Mutating a minibinder against a Campylobacter cyclophilin-like protein

The target is a cyclophilin-like domain-containing protein from Campylobacter.

Target sequence: MEIKFSFDGNAFLIVLDDNAAAREFYAMLPLEFEMSDYVGKEKIAHLDKRLSLENMQGYEPQIGDFFYFSPWGNIGIFYEKQPPYTGLIKLGVIKEPKEELIKRLRDKKQNFKAIIEKHSK

Starting binder sequence: GDEEFYKEYDEKFEELLKEHKKLFGGKHSDELEEAKEIFKKFKKEEDKEMLEIFIGAFKDRIKRLANQ

Predicted structure:
Amino acid sequence: MEIKFSFDGNAFLIVLDDNAAAREFYAMLPLEFEMSDYVGKEKIAHLDKRLSLENMQGYEPQIGDFFYFSPWGNIGIFYEKQPPYTGLIKLGVIKEPKEELIKRLRDKKQNFKAIIEKHSK
Amino acid sequence: GDEEFYKEYDEKFEELLKEHKKLFGGKHSDELEEAKEIFKKFKKEEDKEMLEIFIGAFKDRIKRLANQ
């Protein structure tokens, strides 16, 4: 499963993991989000629907991971390194090469609108 | 049994709020207000699982902020 993340006239692919939360998120698409910054390390948006907690596990987030943070009900992308934390579920990762999307996220200083939609092929 | 659980989690949350104020002196107040709303929401919903996860997550966020 792949999804397309679009903002500012550019589009990038994310490869979803094979887990319950990722499948539930995929089924909700397309969605529009207001993306905001968290602590200079994450771009996040609110997700109204609660996703499955079955895949909640301790893992070390990597730059470019697409995630769900269950207690806050957020989806997001890490553009800087963060330690592991409770309630984090990995949904997927930016499809390679990821450097352009990461740079654009790091440079985006204001909230922005993004569209996420299914990507076939 | 439920009364004792919610009393315990009220105490845990109040301790985290105190720790946040001690460490940050009122900085990150938007995070505190958001955390209070989330805690209130999961209490109103009587969602014990999410209260447990939330308390752990809020503790982790405080540690992260303190280490920056």

All structures and binding effects here are computed estimates that only experiments could confirm.

1. Problem: What happens when the binder changes E to N at position 34, I to T at 38 and K to R at 41, all in helix 2? Solution: The variant is predicted to be strongly deleterious. In the parent sequence, E34 hydrogen-bonds to target W72, and I38 rests against that ring. The variant has no reliable modelled placement, so poorer coverage of W72 by shorter, polar side chains is only a possible cause.

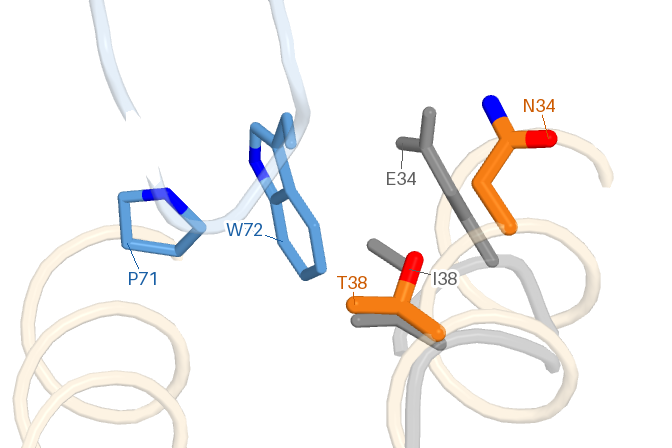
Positions 34 (E to N) and 38 (I to T) are shown near target P71 and W72, with old side chains gray, new ones orange and target residues blue. These views use one predicted model apiece and draw its polar contacts as dashes; a bond that most other predictions lack is treated as absent in the text.

2. Problem: How do K to R at position 41 and D to E at loop position 47 fare? Solution: They are predicted to be neutral, and the parent sequence stays. K41 sits near the similarly charged target R50, whereas R41 makes no lasting contact. Either acid at 47 forms a salt bridge with R50, suggesting some tolerance for length.

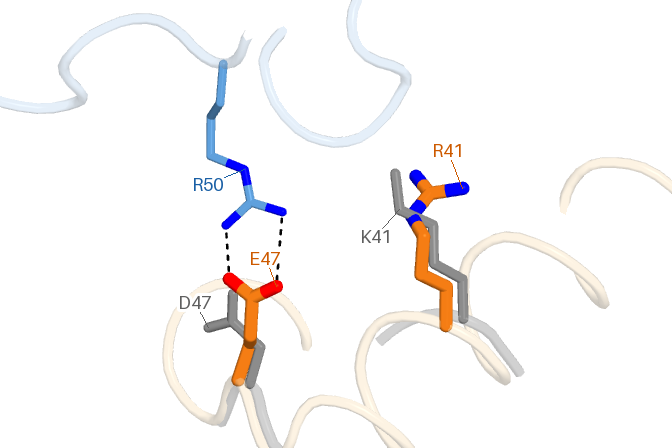
Positions 41 (K to R) and 47 (D to E) appear with target R50.

3. Problem: What follows from E to W at position 49, F to Y at 54 and A to I at 57, all in helix 3? Solution: The predicted effect is strongly negative. E49 only grazes target L53, but F54 lies against target P71 and W72, and A57 against F69, P71 and T86. Added bulk may crowd this patch, though the variant cannot be placed reliably enough to tell.

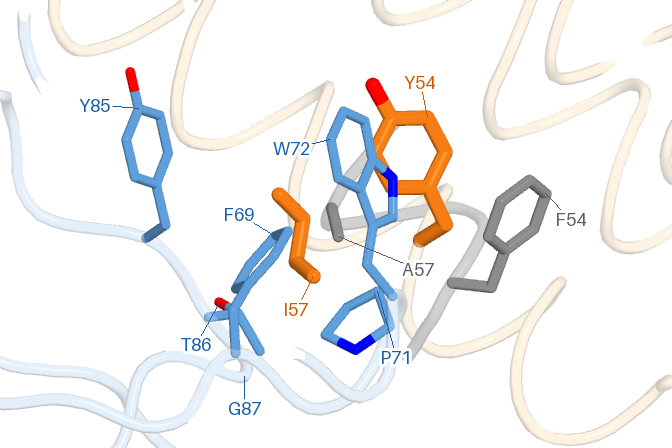
Positions 54 (F to Y) and 57 (A to I) appear with target F69, P71, W72 and T86.

4. Problem: What does A to G at position 57 do? Solution: It is predicted to boost binding and enters the parent sequence. Without alanine's methyl group, G57 only brushes target F69, W72 and T86, while binder F42 shifts from target P71 to R50. Glycine usually costs helix stability, but here it may let the helix settle more comfortably against the target.

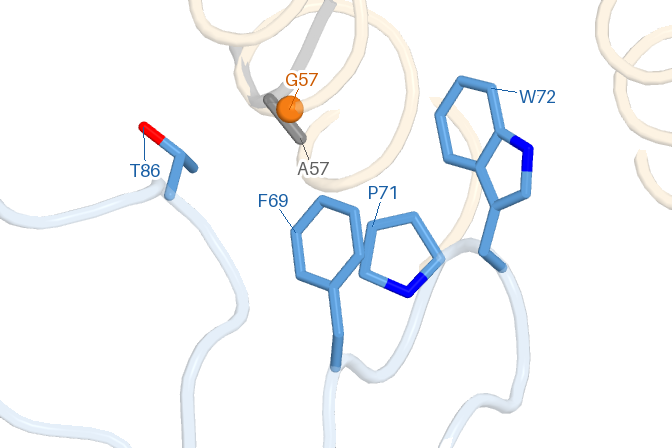
Position 57 (A to G) is shown among target F69, P71, W72 and T86.

5. Problem: How does the binder respond to E to K at position 31 and M to S at 50? Solution: It comes out far behind in the prediction. In the parent sequence, E31 hydrogen-bonds to target Y38 and M50 touches target S70. Reversing one charge and removing a long nonpolar chain could each matter, but there is no trustworthy bound structure to inspect.

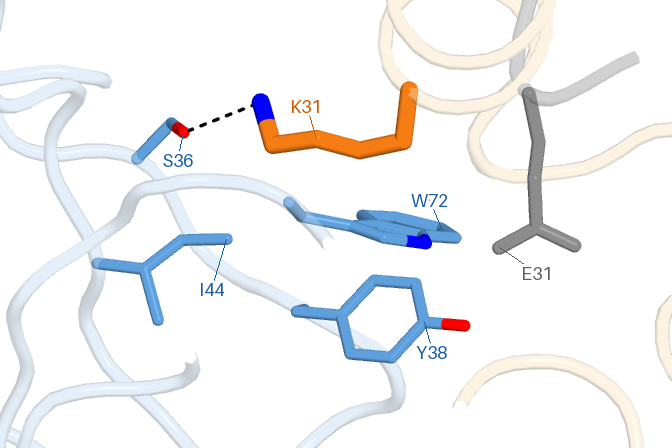
Position 31 (E to K) appears with target S36, Y38, I44 and W72.

6. Problem: What is the effect of R to K at position 61, in helix 3? Solution: It is predicted to be neutral and is not adopted. Lysine loses arginine's hydrogen bond to target Y38 but still lies against Y38, F69 and W72. Laying a long side chain along these rings seems to matter more than that bond.

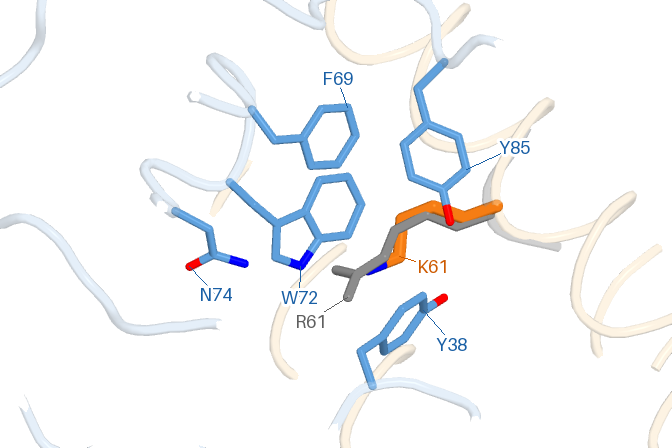
Position 61 (R to K) is shown beside target Y38, F69 and W72.

7. Problem: What comes of K to T at position 41 with E to R at 45? Solution: The pair is predicted to diminish binding sharply. The salt bridge from E45 to target R50 disappears, neither new residue holds a contact, and binder D60 stops resting on target Y85. Placing a positive charge near R50 may outweigh any relief from removing K41.

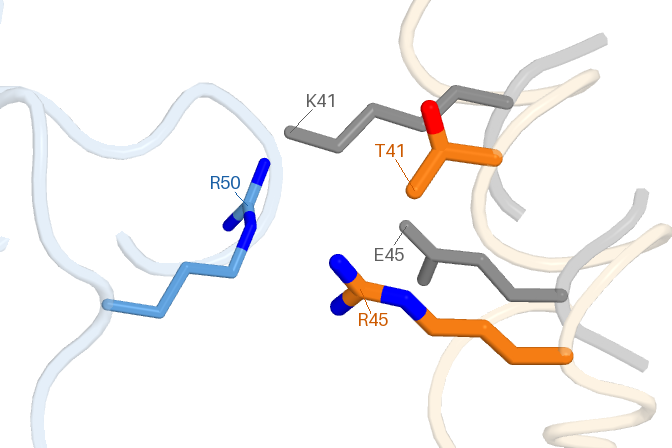
Positions 41 (K to T) and 45 (E to R) appear with target R50.

8. Problem: How do I to L at position 38, F to Y at 42 and R to K at 61 fare together? Solution: They are predicted to be beneficial, and all three are carried forward. L38 stays against target W72. Y42 keeps the contact with target R50, and its hydroxyl adds a hydrogen bond to the backbone of target P71. Binder M50 also gains contact with target L53 and P71. Since K61 alone is neutral, the gain probably involves position 38 or 42, with the new bond a plausible contributor.

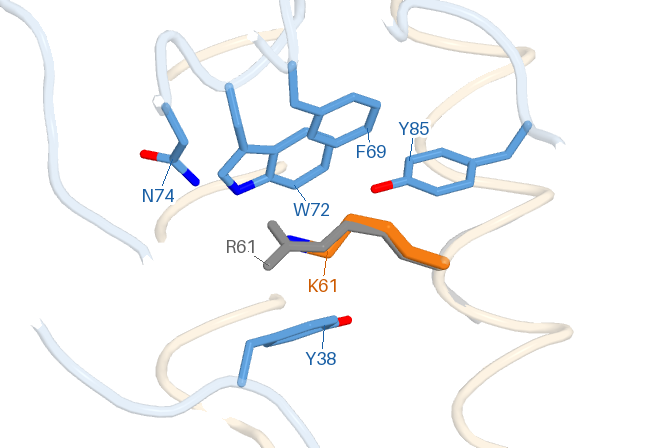
Position 61 (R to K) is drawn with target Y38, F69, W72, N74 and Y85.

9. Problem: What results from A to L at position 35 and D to F at 47? Solution: The predicted effect is strongly negative, and the variant's placement is uncertain. A35 sits against target W72, where leucine may not fit, and phenylalanine cannot reproduce the salt bridge from D47 to target R50. Either mutation could be responsible.

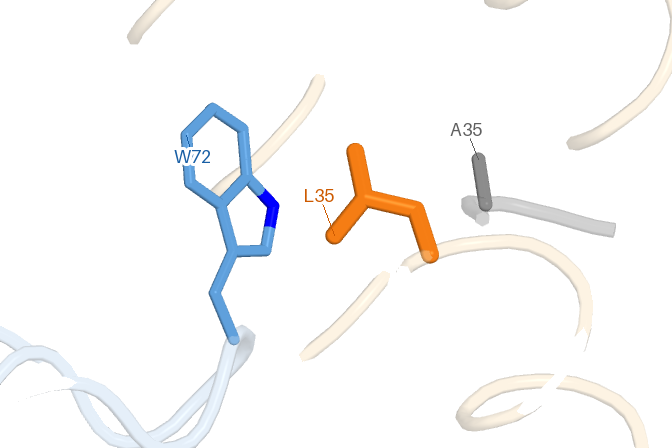
Position 35 (A to L) is shown beside target W72.

10. Problem: What happens with E to F at position 31 and E to Q at 49? Solution: The variant comes out ahead in the prediction and becomes the parent sequence. Position 31 trades a hydrogen bond to target Y38 for aromatic contact with target W72. The backbone of binder K61 now bonds to Y38, and binder R64 reaches target V39. Position 49 still only skims target L53, so F31 is the likelier contributor, though it is not tested alone.

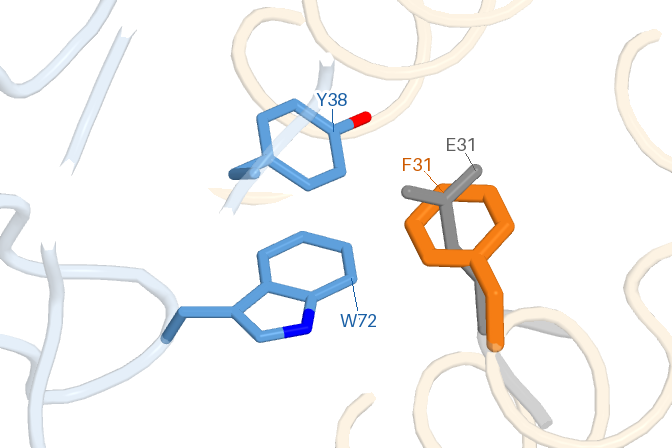
Position 31 (E to F) appears with target Y38 and W72.

11. Problem: How do A to Y at position 35 and R to K at 64 affect the design? Solution: They are predicted to be strongly deleterious. R64 hydrogen-bonds to the backbones of target P83 and P84, whereas K64 keeps only the P84 bond and leaves target V39. Y35 still touches target W72, but the binder shifts and E34 loses its hold on that ring. Tyrosine's bulk may drive the shift, and new contacts from binder H20, F24 and H28 to target Y38 and V39 apparently do not compensate.

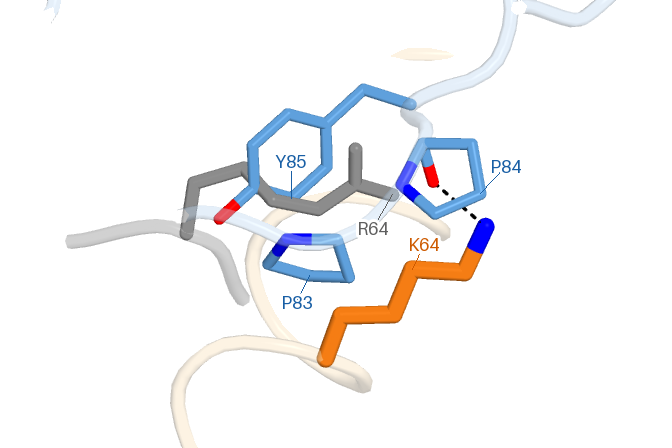
Position 64 (R to K) is shown with target P83, P84 and Y85, with the old binder overlaid on the new pose.

12. Problem: What follows from A to G at position 35, E to M at 45 and R to E at 64? Solution: This variant falls far behind in the prediction. G35 nearly loses touch with target W72, and M45 gives up the salt bridge to target R50. E64 pairs with the target's K41 but lacks the backbone bonds to target P83 and P84. The new salt bridge seems insufficient to offset these losses.

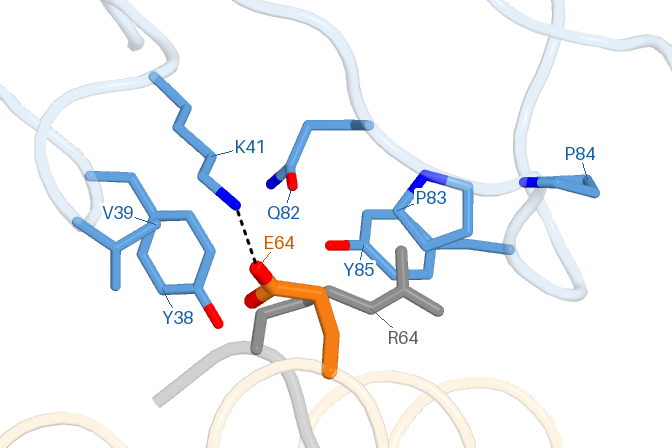
Position 64 (R to E) appears with target K41, Q82, P83, P84 and Y85.

13. Problem: What does E to D at position 45 do? Solution: The prediction is essentially unchanged, so E45 stays. The shorter acid loses the salt bridge to target R50, and binder Y42 also parts from R50. This bridge therefore looks dispensable, at least while 45 stays acidic and D47 is present, and its loss alone is unlikely to explain variants 7 and 12.

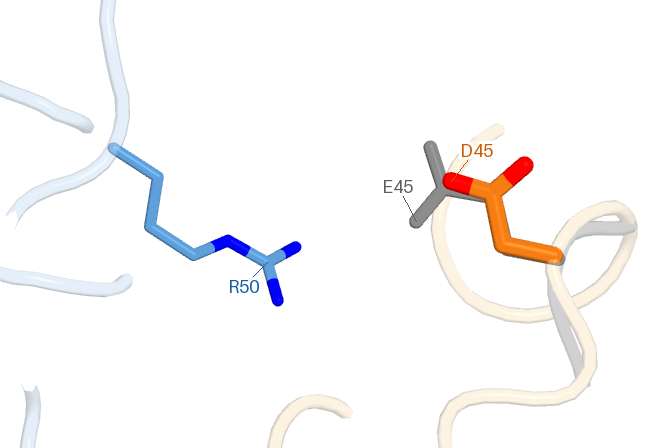
Position 45 (E to D) is shown with target R50.

14. Problem: How does Q to N at position 49 fare? Solution: It is predicted to be neutral, and the parent sequence keeps Q49. Both amides make only glancing contact with target L53, so side-chain length probably matters little at this edge of the interface.

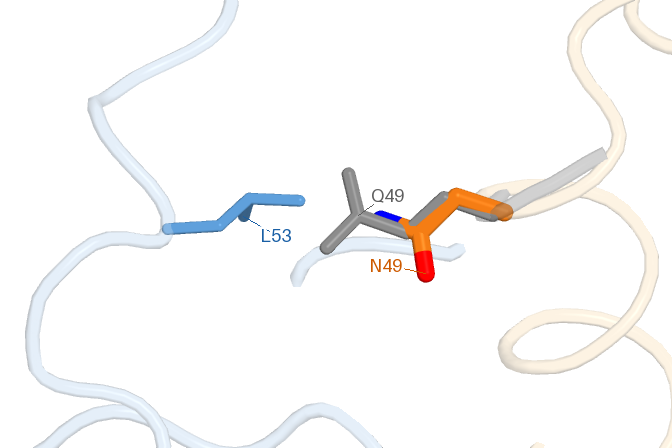
Position 49 (Q to N) is shown with target L53.

15. Problem: What is the effect of F to E at position 31 with G to E at 56? Solution: The pair is predicted to diminish binding. E31 regains its hydrogen bond to target Y38 but leaves W72, while E56 meets target T86 more fully than glycine does. The contacts gained by binder K61 and R64 in variant 10 vanish. This supports a preference for F31, although E56 may share the blame.

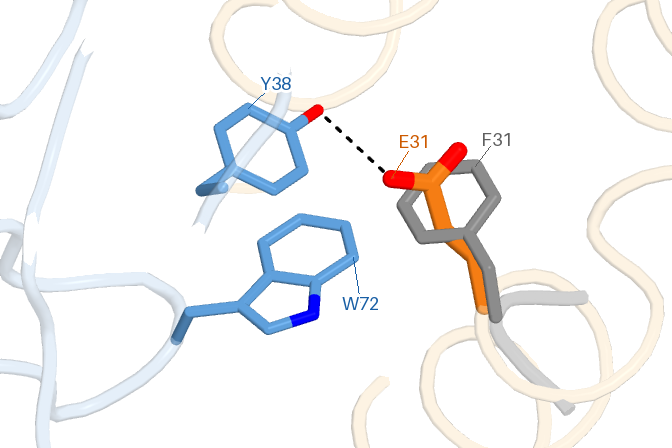
Position 31 (F to E) appears with target Y38 and W72.

16. Problem: What comes of K to W at position 41, F to W at 54 and G to N at 57? Solution: The predicted effect is strongly negative, with no dependable bound arrangement. The variant removes a positive charge near target R50, but it also enlarges two residues facing target P71 and W72. Crowding there is a reasonable guess, as in variant 3.

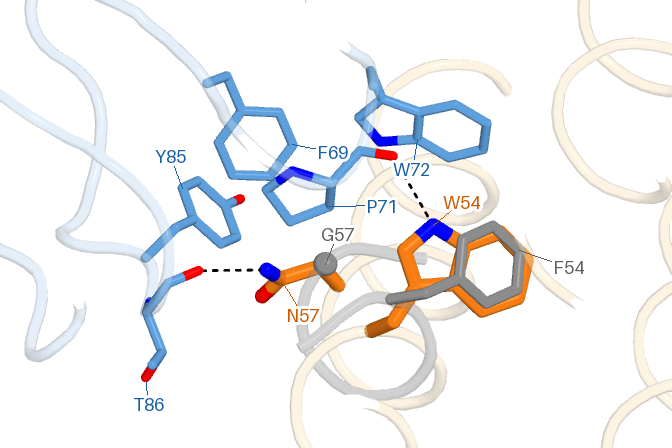
Positions 54 (F to W) and 57 (G to N) appear with target F69, P71, W72 and T86.

17. Problem: How does the binder respond to G to E at position 57 and L to I at 65? Solution: It comes out far behind in the prediction. E57 presses against target F69, P71 and T86 and bonds to the T86 backbone. However, binder E34 loses its hydrogen bond to target W72, binder Y42 leaves target R50, and I65 retains little of leucine's contact with target V39. Fitting a charged group against a largely nonpolar patch may cost more than the added contacts return.

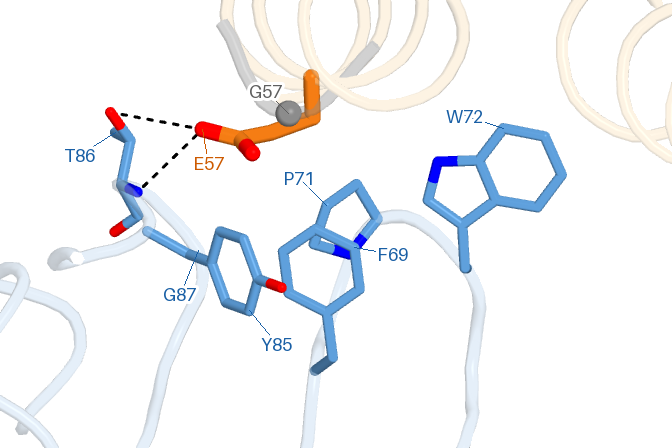
Position 57 (G to E) is shown among target F69, P71, W72 and T86.

18. Problem: What results from E to R at position 45, K to H at 61 and R to F at 64? Solution: The combination is predicted to be strongly deleterious. R45 cannot form the salt bridge to target R50. H61 bonds to target Y38 and touches Y85 but abandons F69 and W72. F64 contacts target V39, K41, Q82, P83 and Y85, yet lacks arginine's hydrogen bonds. Each loss could contribute.

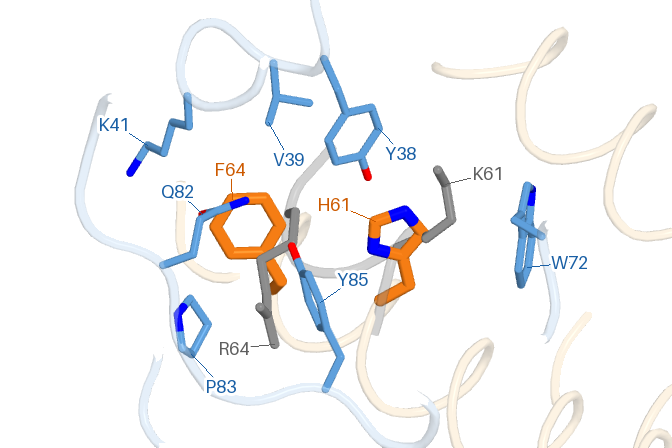
Positions 61 (K to H) and 64 (R to F) appear with target Y38, V39, W72, P83 and Y85.

19. Problem: What happens with A to M at position 35, D to A at 60 and R to Q at 64? Solution: These mutations are predicted to diminish binding greatly. Alanine cannot make the hydrogen bonds from D60 to target T86, glutamine may miss the target backbone at P83 and P84, and methionine may crowd target W72. With the variant's placement unresolved, these remain inferences.

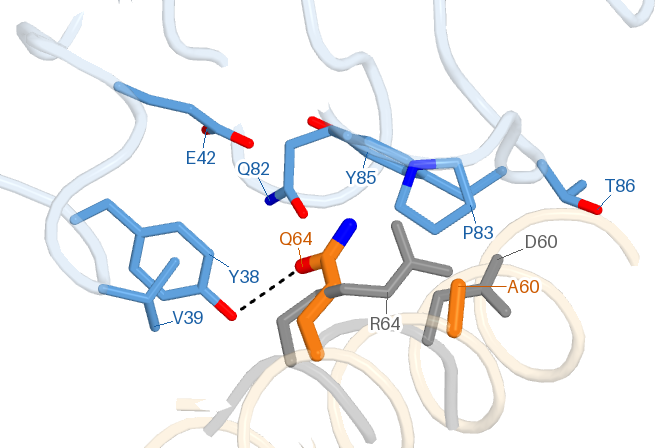
Positions 60 (D to A) and 64 (R to Q) appear with target V39, P83, Y85 and T86.

The best design is variant 10, which comes out far ahead of the starting binder in the prediction. It carries E to F at position 31, I to L at 38, F to Y at 42, E to Q at 49, A to G at 57 and R to K at 61.

Final binder sequence: GDEEFYKEYDEKFEELLKEHKKLFGGKHSDFLEEAKELFKKYKKEEDKQMLEIFIGGFKDKIKRLANQ

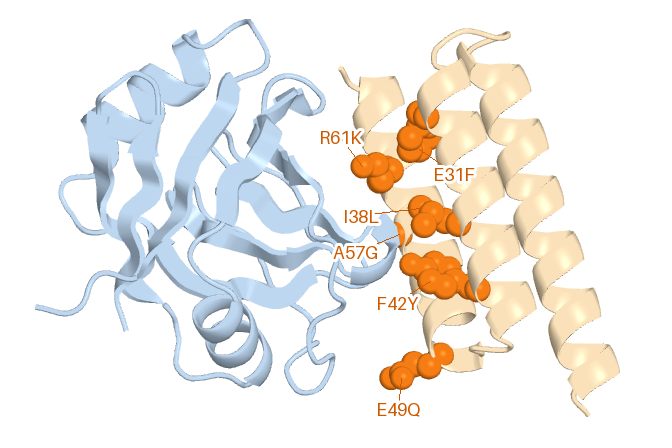
The whole final complex is shown with the target pale blue, the binder pale orange and side chains that differ from the start as orange spheres.

The predictions favor a binder that surrounds target W72 and P71 with mostly nonpolar side chains: F31, A35, L38, M50, I53, F54 and F58. Binder E34 adds a hydrogen bond to W72, and Y42 adds one to the P71 backbone. Position 57 does best as glycine, and position 61 accepts lysine or arginine along target Y38, F69 and W72.

Around this core, the favored designs keep D60 for hydrogen bonds to target T86, R64 for the target backbone at P83 and P84, and L65 against target V39. Near target R50 they keep acids at 45 and 47, where either D or E is tolerated.

The predictions argue against residues larger than alanine at 57, enlarging F54, replacing A35 or R64, and putting a positive charge at 45. These cautions all come from variants with several mutations, so the cost of each individual change remains uncertain.